Side-chain chemistry of a minibinder against a phage tail assembly chaperone

A helical surface that mixes exposed hydrocarbon with amides and carboxylates poses a chemical problem: a binder must cover the greasy parts without stranding polar groups that water would otherwise satisfy. Our example is a phage tail assembly chaperone from Butyribacter, possibly one domain of it, facing a 79-residue minibinder. The structures and binding effects here are a prediction model's presumably reasonable guesses, and none has been measured.

Target: MNNLVDRLMKADKANIGEMRMDVFRSQKLADILGETDPVEIKIHELKARRMQAIQSDQIKNNGDIDFEKVYDAQLRMCVEGISEPNLKDKELQEHFGCSLATELCEKLFNSEAALISDEITKLGIKINDKKTEDEIKNS

Starting binder: SFRERLEEALKDFSPEVREKVLKGVDVYEKKAGAPFPRIYVDKEGNVLLPGNIFLNKKGNPQTLMSVPERRTLFALAAQ

The predicted pose of the binder on its target:
């Protein structure tokens, strides 16, 4: 009883739905806070269905890229993939004069939103290969 | 610059595809207020555009999740 199905039957169900997470170092937030060193924010992967939906909004029905929507899609990726700070917090939005989480994301991160969106995307497609990662770090 | 790197990445595409993409990237840059910071070309000649959109060798755009080959996804993660 050691096949993959048997191993899954014994797995801890609490592991279902766990999302990979990482830290992003934001200079934009450091500037806002008047600090010299970048400020760490927490990011996580999105569910595949959500990432696909956000990415698909960048493609028109005729199959062409809708470049008008690309930055907006990056902002939405950030809103859903940043766990700290919580961009959906209404008090935080009101403090910065925003009514939408994407508007707050743009105010806080601006051009960093593209970089943060990329890091969130990388988490969603990550393959854990310790040997390969160690070889890259030691190169 | 980003523009120069993008033009180099697109040099093997048709003039029609190159012009369409370059004009579209201008639209993105005005909206974002900054150029997209990365250009990537995978080993099959696909080009990574803003929004993690791959432009395949035939000039057709593909989302990251719609790409049928996992190697493209791995190449993105290796950056």
């Amino acid at each position: 009883m050691n096949n993959l199905v048997d191993r899954l039957m014994k797995a801890d169900k609490a592991n279902i739905g766990e999302m990979r997470m990482d830290v992003f170092r934001s200079q934009k937030l450091a500037d806002i806070l008047g600090e010299t060193d970048p400020v760490e924010i927490k990011i996580h992967e999105l569910k595949a269905r959500r990432m696909q939906a956000i990415q698909s909004d960048q493609i028109k029905n005729n199959g062409d890229i809708d470049f008008e929507k690309v930055y907006d899609a990056q902002l939405r990726m950030c809103v859903e993939g940043i766990s700290e700070p919580n961009l959906k917090d209404k008090e935080l939005q009101e403090h910065f004069g925003c009514s939408l989480a994407t508007e707050l994301c743009e105010k806080l991160f601006n051009s960093e939103a593209a970089l943060i969106s990329d890091e969130i995307t990388k988490l969603g497609i990550k393959i854990n290969d310790k040997k390969t990662e160690d070889e890259i770090k030691n190169s | 610059s980003f523009r120069e790197r993008l033009e180099e990445a697109l040099k093997d595409f048709s003039p029609e595809v190159r012009e369409k993409v370059l004009k579209g990237v201008d639209v993105y840059e005005k909206k974002a207020g900054a150029p997209f910071p990365r250009i990537y070309v995978d080993k099959e000649g696909n080009v990574l555009l803003p929004g993690n959109i791959f432009l395949n060798k035939k000039g057709n755009p593909q989302t990251l999740m719609s790409v049928p080959e996992r190697r493209t996804l791995f190449a993105l993660a290796a950056q």

Each mutant is built on the incumbent, the best design so far, and compared with it. Changes are always in the binder. They come in groups, so an outcome belongs to the whole group.

1. Asn52Gly with Pro61Ala is expected to help. Position 52, in the third strand, gives up hydrogen bonds to target Asp118 and Thr121. In the fourth strand, Ala61 keeps proline's contact with target Ile65, adds Ile59 and forms a backbone hydrogen bond with Gly63. Alanine has the backbone NH that proline lacks, which may permit this pairing. Both changes are carried forward.

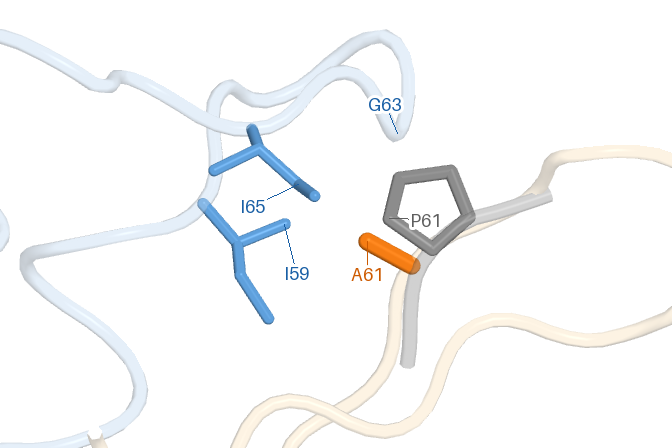
Pro61Ala beside target Ile59, Gly63 and Ile65, with the old side chain gray, the new one orange and target residues blue. Only one of the repeated predictions is pictured each time, with dashes for its possible hydrogen bonds; the description keeps to bonds found in a majority of the models.

2. With Tyr28Glu, Phe36Tyr and Pro37Leu, computed binding goes down sharply. In the incumbent, Tyr28 of the second helix lies against target Val70 and Tyr71 and hydrogen-bonds to Gln74, while loop residues 36 and 37 cover target Phe67 and Ala114. The mutant cannot be placed reliably, so its contacts are unknown, but a carboxylate is probably poor cover for this greasy patch.

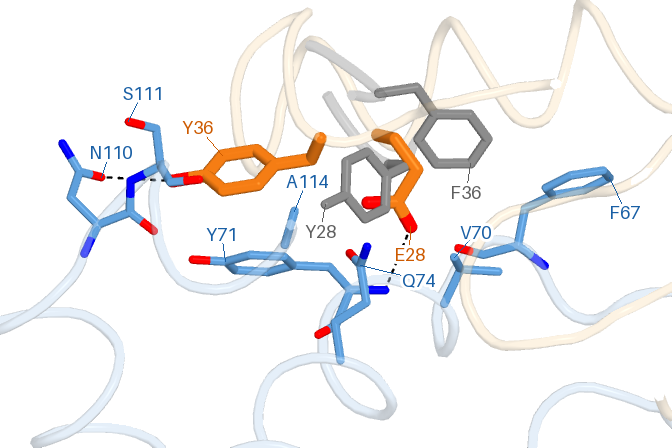
Tyr28Glu and Phe36Tyr near target Phe67, Val70, Tyr71 and Gln74.

3. Met65Asp, Leu76Tyr and Gln79Val are predicted to be roughly neutral. In its loop, Asp65 loses methionine's packing against target Ala48, Met51 and Gln52 and its backbone bond to Gln55. Positions 76 and 79 make no lasting contact either way. The contacts do not explain why the loss costs so little, and the incumbent stays.

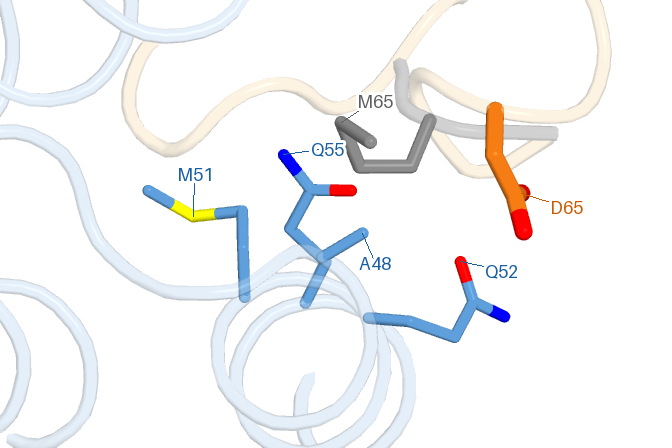
Met65Asp beside target Ala48, Met51, Gln52 and Gln55.

4. Lys20Asn, Ala32Trp and Thr63Gln are expected to hurt badly. On the second helix, Asn20 cannot replace lysine's salt bridge to target Asp64, and binder Lys31 loses its bridge to target Asp72. Trp32 meets target Tyr71 as alanine does, and Gln63 retains the hydrogen bond to target Gln52. Lost charge pairing is a plausible cause.

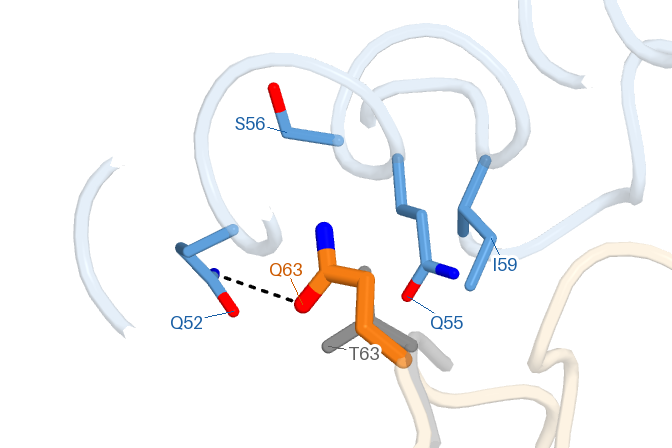
Thr63Gln beside target Gln52, Gln55, Ser56 and Ile59.

5. Computed binding goes down with Ala32Met, Arg38Glu and Tyr40Gln. Reversing the charge at loop position 38 removes a salt bridge to target Asp118, and Gln40, in the first strand, loses tyrosine's faint contact there. Met32 still reaches target Tyr71, but binder Val27 and Lys31 lose contacts, perhaps because the extra bulk nudges their helix.

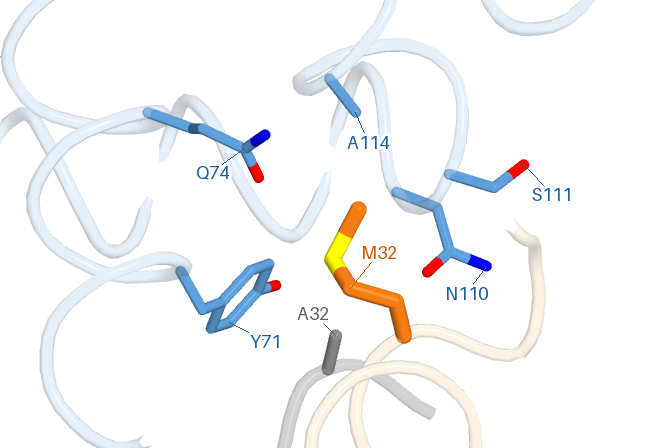
Ala32Met near target Tyr71, Gln74 and Ala114.

6. The combination Gly24Ala, Arg38Lys and Gln79Arg is predicted to be deleterious. Ala24 adds packing on target Phe67, while binder Phe36 loses it; position 79 stays unengaged. Lys38 keeps the positive charge yet fails to hold target Asp118, suggesting that the bridge needs arginine's reach or its forked guanidinium group.

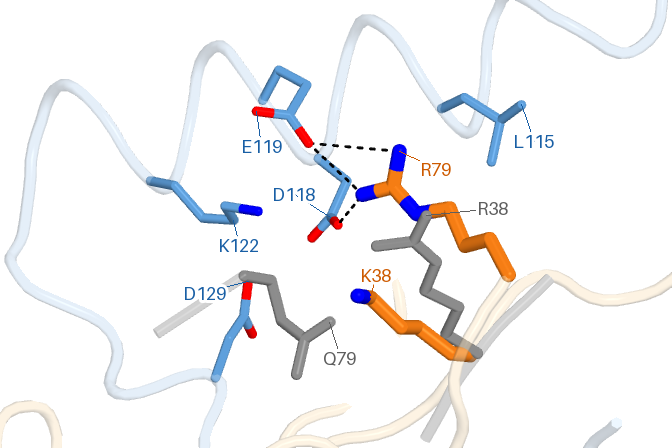
Gln79Arg and Arg38Lys near target Asp118, Glu119 and Asp129, with the old binder overlaid on the new pose.

7. Val27Ala, Gly52Asn and Met65Glu send computed binding steeply down. Ala27 is too short to continue valine's packing against target Phe67 and Glu68, and Glu65 only grazes methionine's former partners. The restored Asn52 touches target Gln55 and Thr121 without its original hydrogen bonds. Since an acid at 65 is tolerated in mutant 3, suspicion falls more on the other two changes.

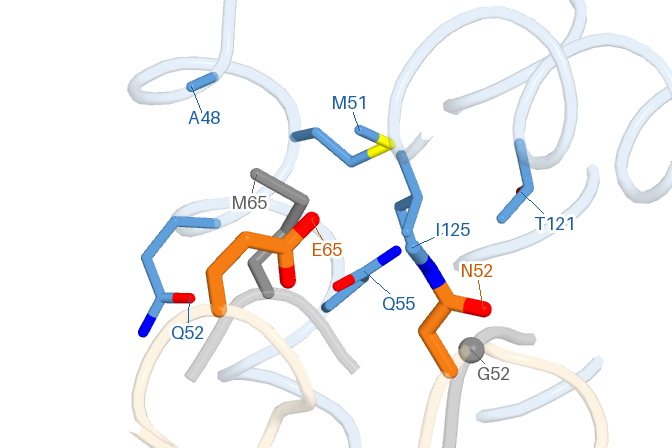
Met65Glu and Gly52Asn near target Met51, Gln52, Gln55 and Thr121.

8. Asn60Tyr and Thr63His are expected to hurt. Both enlarge the fourth strand's side chains and add packing, Tyr60 on target Gly63 and His63 on target Ile59. However, threonine's hydrogen bond to target Gln52 disappears, and the added surface may not repay it.

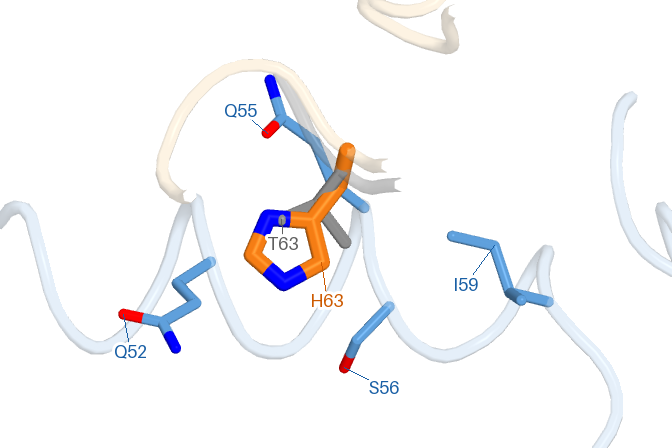
Thr63His beside target Gln52, Gln55, Ser56 and Ile59.

9. For Gly51Asn with Ser66Pro, computed binding goes down. Where the loop glycine offers only a backbone bond to target Gln58, Asn51 adds hydrogen bonds to Gln58, Ser117 and Asp118 and packs against Gln74. Pro66 loses serine's light touch on target Gln52, and binder Met65 loses its backbone bond to target Gln55. Proline may be distorting that loop.

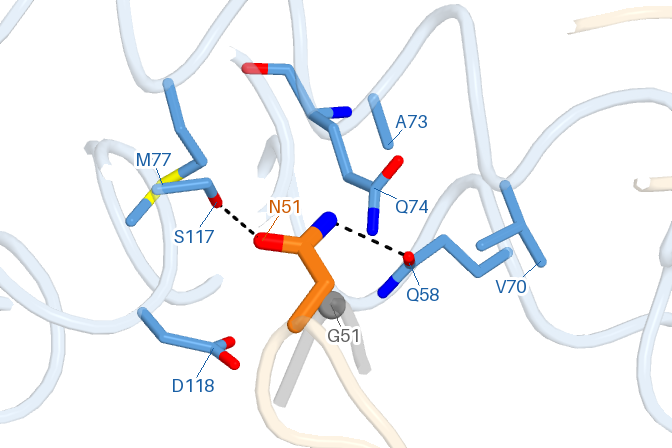
Gly51Asn among target Gln58, Gln74, Ser117 and Asp118.

10. Tyr28Asn, Arg38Asp and Ala61Gly are predicted to be deleterious. Asn28 keeps target Val70 but loses Tyr71 and Gln74, and Asp38 cannot pair with the like-charged target Asp118. Gly61 preserves its backbone bond but has no methyl group for target Ile59 and Ile65. Any of these losses could contribute.

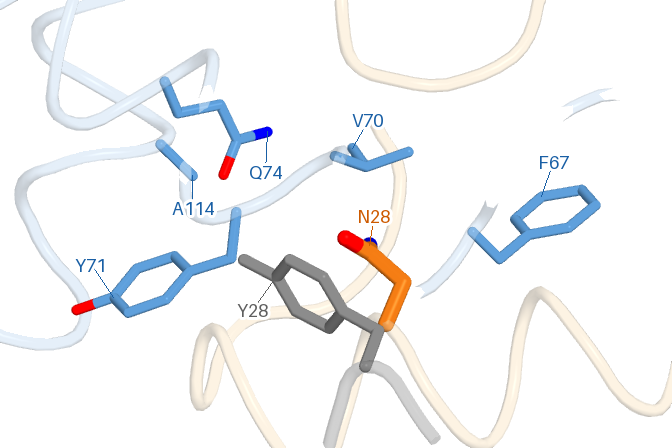
Tyr28Asn beside target Val70, Tyr71 and Gln74.

11. With Val47Ile, Gly51Asn and Gln62Thr, computed binding goes up. Asn51 makes the same contacts as in mutant 9, its amide well matched to polar target Gln58 and Ser117. Strand position 47 remains off the interface, and 62 still only brushes target Ile59. The comparison suggests that Asn51 is useful and Pro66 the earlier liability, though neither is tested alone. This mutant becomes the incumbent.

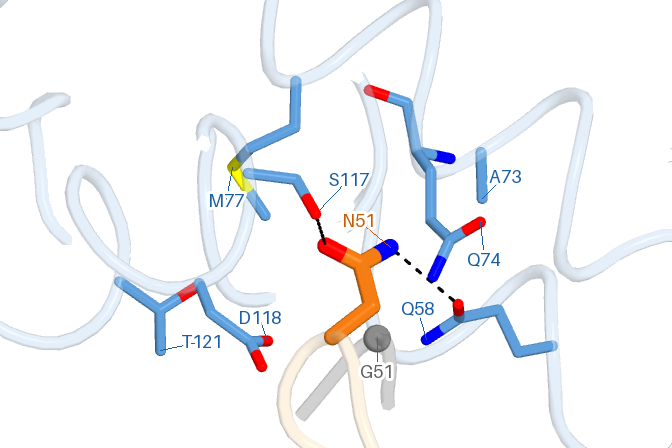
Gly51Asn with target Gln58, Gln74, Ser117 and Asp118 around it.

12. Arg70Lys, Arg71Gln and Ala75Leu are predicted to be beneficial. The two loop arginines give up packing on target Ile125 and Ile127, and none of the new side chains holds a steady contact, so local contacts do not explain the result. The benefit may be indirect: binder Tyr40 now hydrogen-bonds to target Asp118, and binder Lys31 packs on target Tyr71. All three changes are kept.

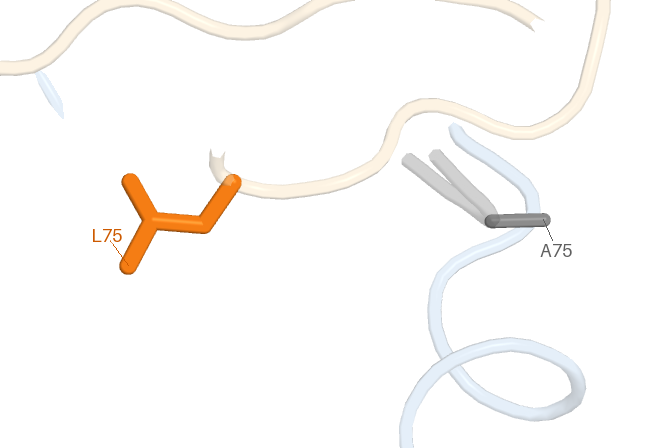
Ala75Leu, with the old binder overlaid on the new pose and no target residue close enough to draw.

13. Tyr28Phe, Arg38Gln and Tyr40Phe are expected to hurt severely. Phe28 preserves the ring's packing but lacks the hydroxyl that bonds to target Gln74. Gln38 and Phe40 both let go of target Asp118, costing a salt bridge and a hydrogen bond. These modest-looking changes suggest that the polar tips matter, at least collectively.

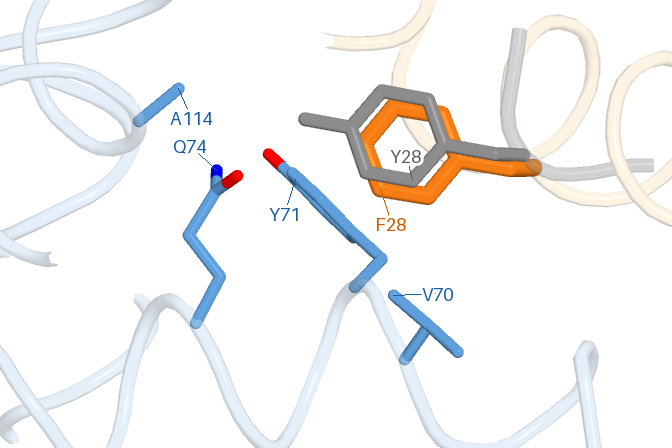
Tyr28Phe beside target Val70, Tyr71 and Gln74.

14. Computed binding drops far with Val27Lys, Tyr28Met and Asn51Met. The binder shifts, Lys27 loses target Phe67, and Met28 retains only target Val70. Met51 reaches target Ala73 and Met77, but its side chain cannot replace asparagine's hydrogen bonds. Flexible chains seem poor substitutes for the specific fits they displace.

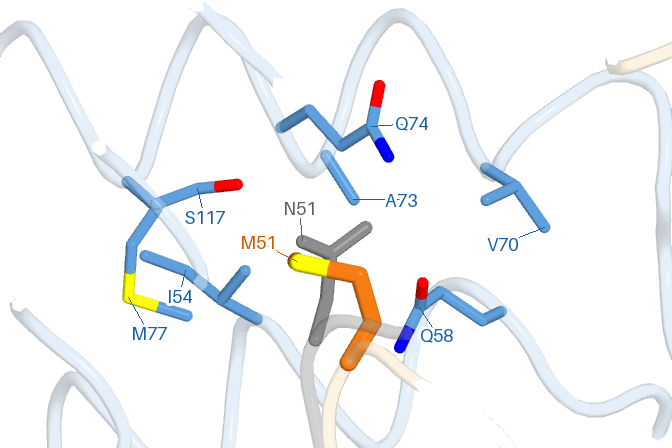
Asn51Met among target Gln58, Ala73, Gln74, Met77 and Ser117.

15. Phe36Met with Leu64Val is predicted to be deleterious. Both loop positions keep their partners: target Phe67 for residue 36, and target Gln55 and Ile125 for residue 64. Binder Pro50 loses target Val70, while binder Arg38 gains a bridge to target Glu119. The contacts give no clear explanation.

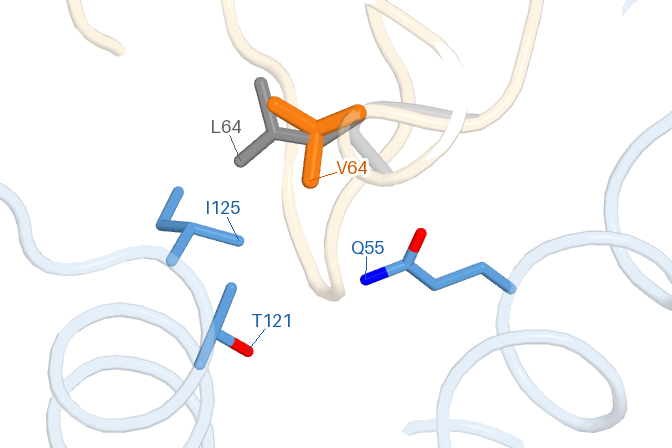
Leu64Val beside target Gln55, Thr121 and Ile125.

16. Lys20Tyr and Lys70Met are expected to hurt greatly. Tyr20 trades the salt bridge with target Asp64 for packing on Asp64 and Phe67 and a hydrogen bond to the Ile65 backbone; position 70 remains unengaged. The binder moves, and its Tyr40 loses target Asp118. As in mutant 4, the missing positive charge at 20 may be responsible.

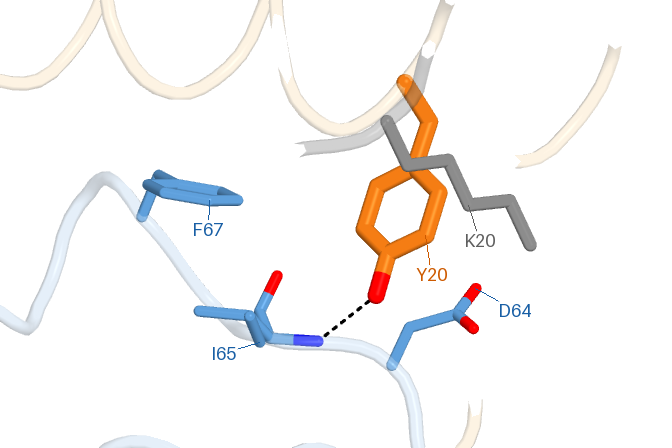
Lys20Tyr beside target Asp64, Ile65 and Phe67.

17. Ala32Leu, Tyr40Val and Phe74Pro are predicted to be strongly deleterious. Leu32 gains no partner beyond target Tyr71, and Val40 has neither the length nor the hydroxyl to hold target Asp118. Pro74 touches target Glu133, but proline may disrupt the binder's fifth strand. The pose also shifts, pulling binder Val27 off target Phe67.

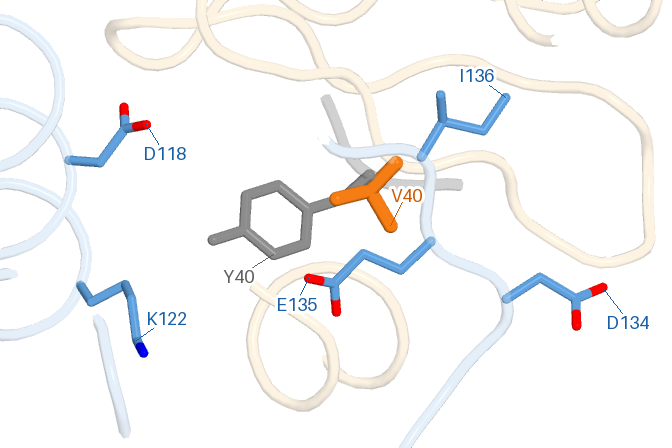
Tyr40Val near target Asp118 and Lys122.

18. Under Tyr40Ile, Asn51Asp and Ser66Asp, computed binding goes down. Ile40 abandons target Asp118. Asp51 hydrogen-bonds to target Gln74 and Ser117 but loses asparagine's side-chain bond to Gln58 and its bond to the Val70 backbone, presumably for want of a donor. Asp66 gains a hydrogen bond to target Gln52, while binder Leu64 loses target Gln55 and Ile125.

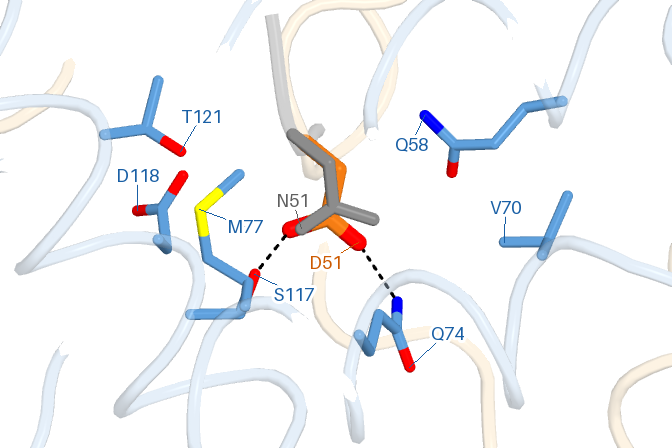
Asn51Asp among target Gln58, Val70, Gln74 and Ser117.

The best design overall is mutant 12, which also carries the changes from mutants 1 and 11. Its predicted binding is far better than the starting binder's, and its interface is modelled with confidence.

Final binder: SFRERLEEALKDFSPEVREKVLKGVDVYEKKAGAPFPRIYVDKEGNILLPNGIFLNKKGNATTLMSVPEKQTLFLLAAQ

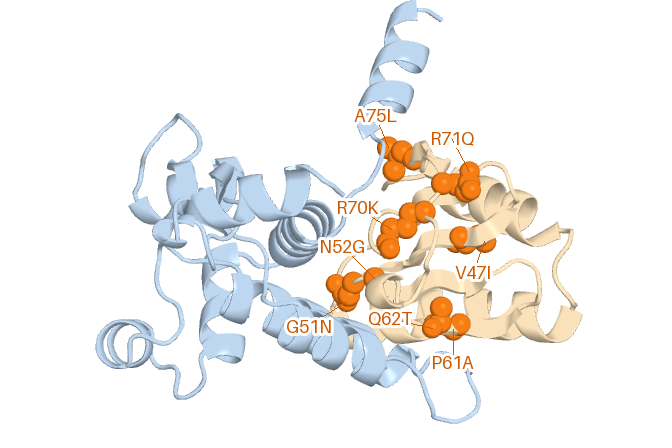
The final complex, with the target pale blue, the binder pale orange and side chains that differ from the start as orange spheres.

What does this target want? Remembering that no change is tested alone, the predictions favor nonpolar cover for target Phe67, Val70 and Tyr71, supplied by binder Val27, Tyr28, a small Ala32 and Phe36. They favor positive charges around that patch, with binder Lys20 and Lys31 meeting target Asp64 and Asp72, and an arginine at 38 for target Asp118.

They also favor well-placed hydrogen-bonding groups: the hydroxyls of binder Tyr28, Tyr40 and Thr63 for target Gln74, Asp118 and Gln52, and the amide of binder Asn51 for target Gln58 and Ser117. Alanine at 61 suits the target's loop, whereas position 65 seems more forgiving. The predictions argue against removing those charges or hydroxyls, enlarging position 32, placing proline at 66 or 74, and trading a polar partnership for extra bulk.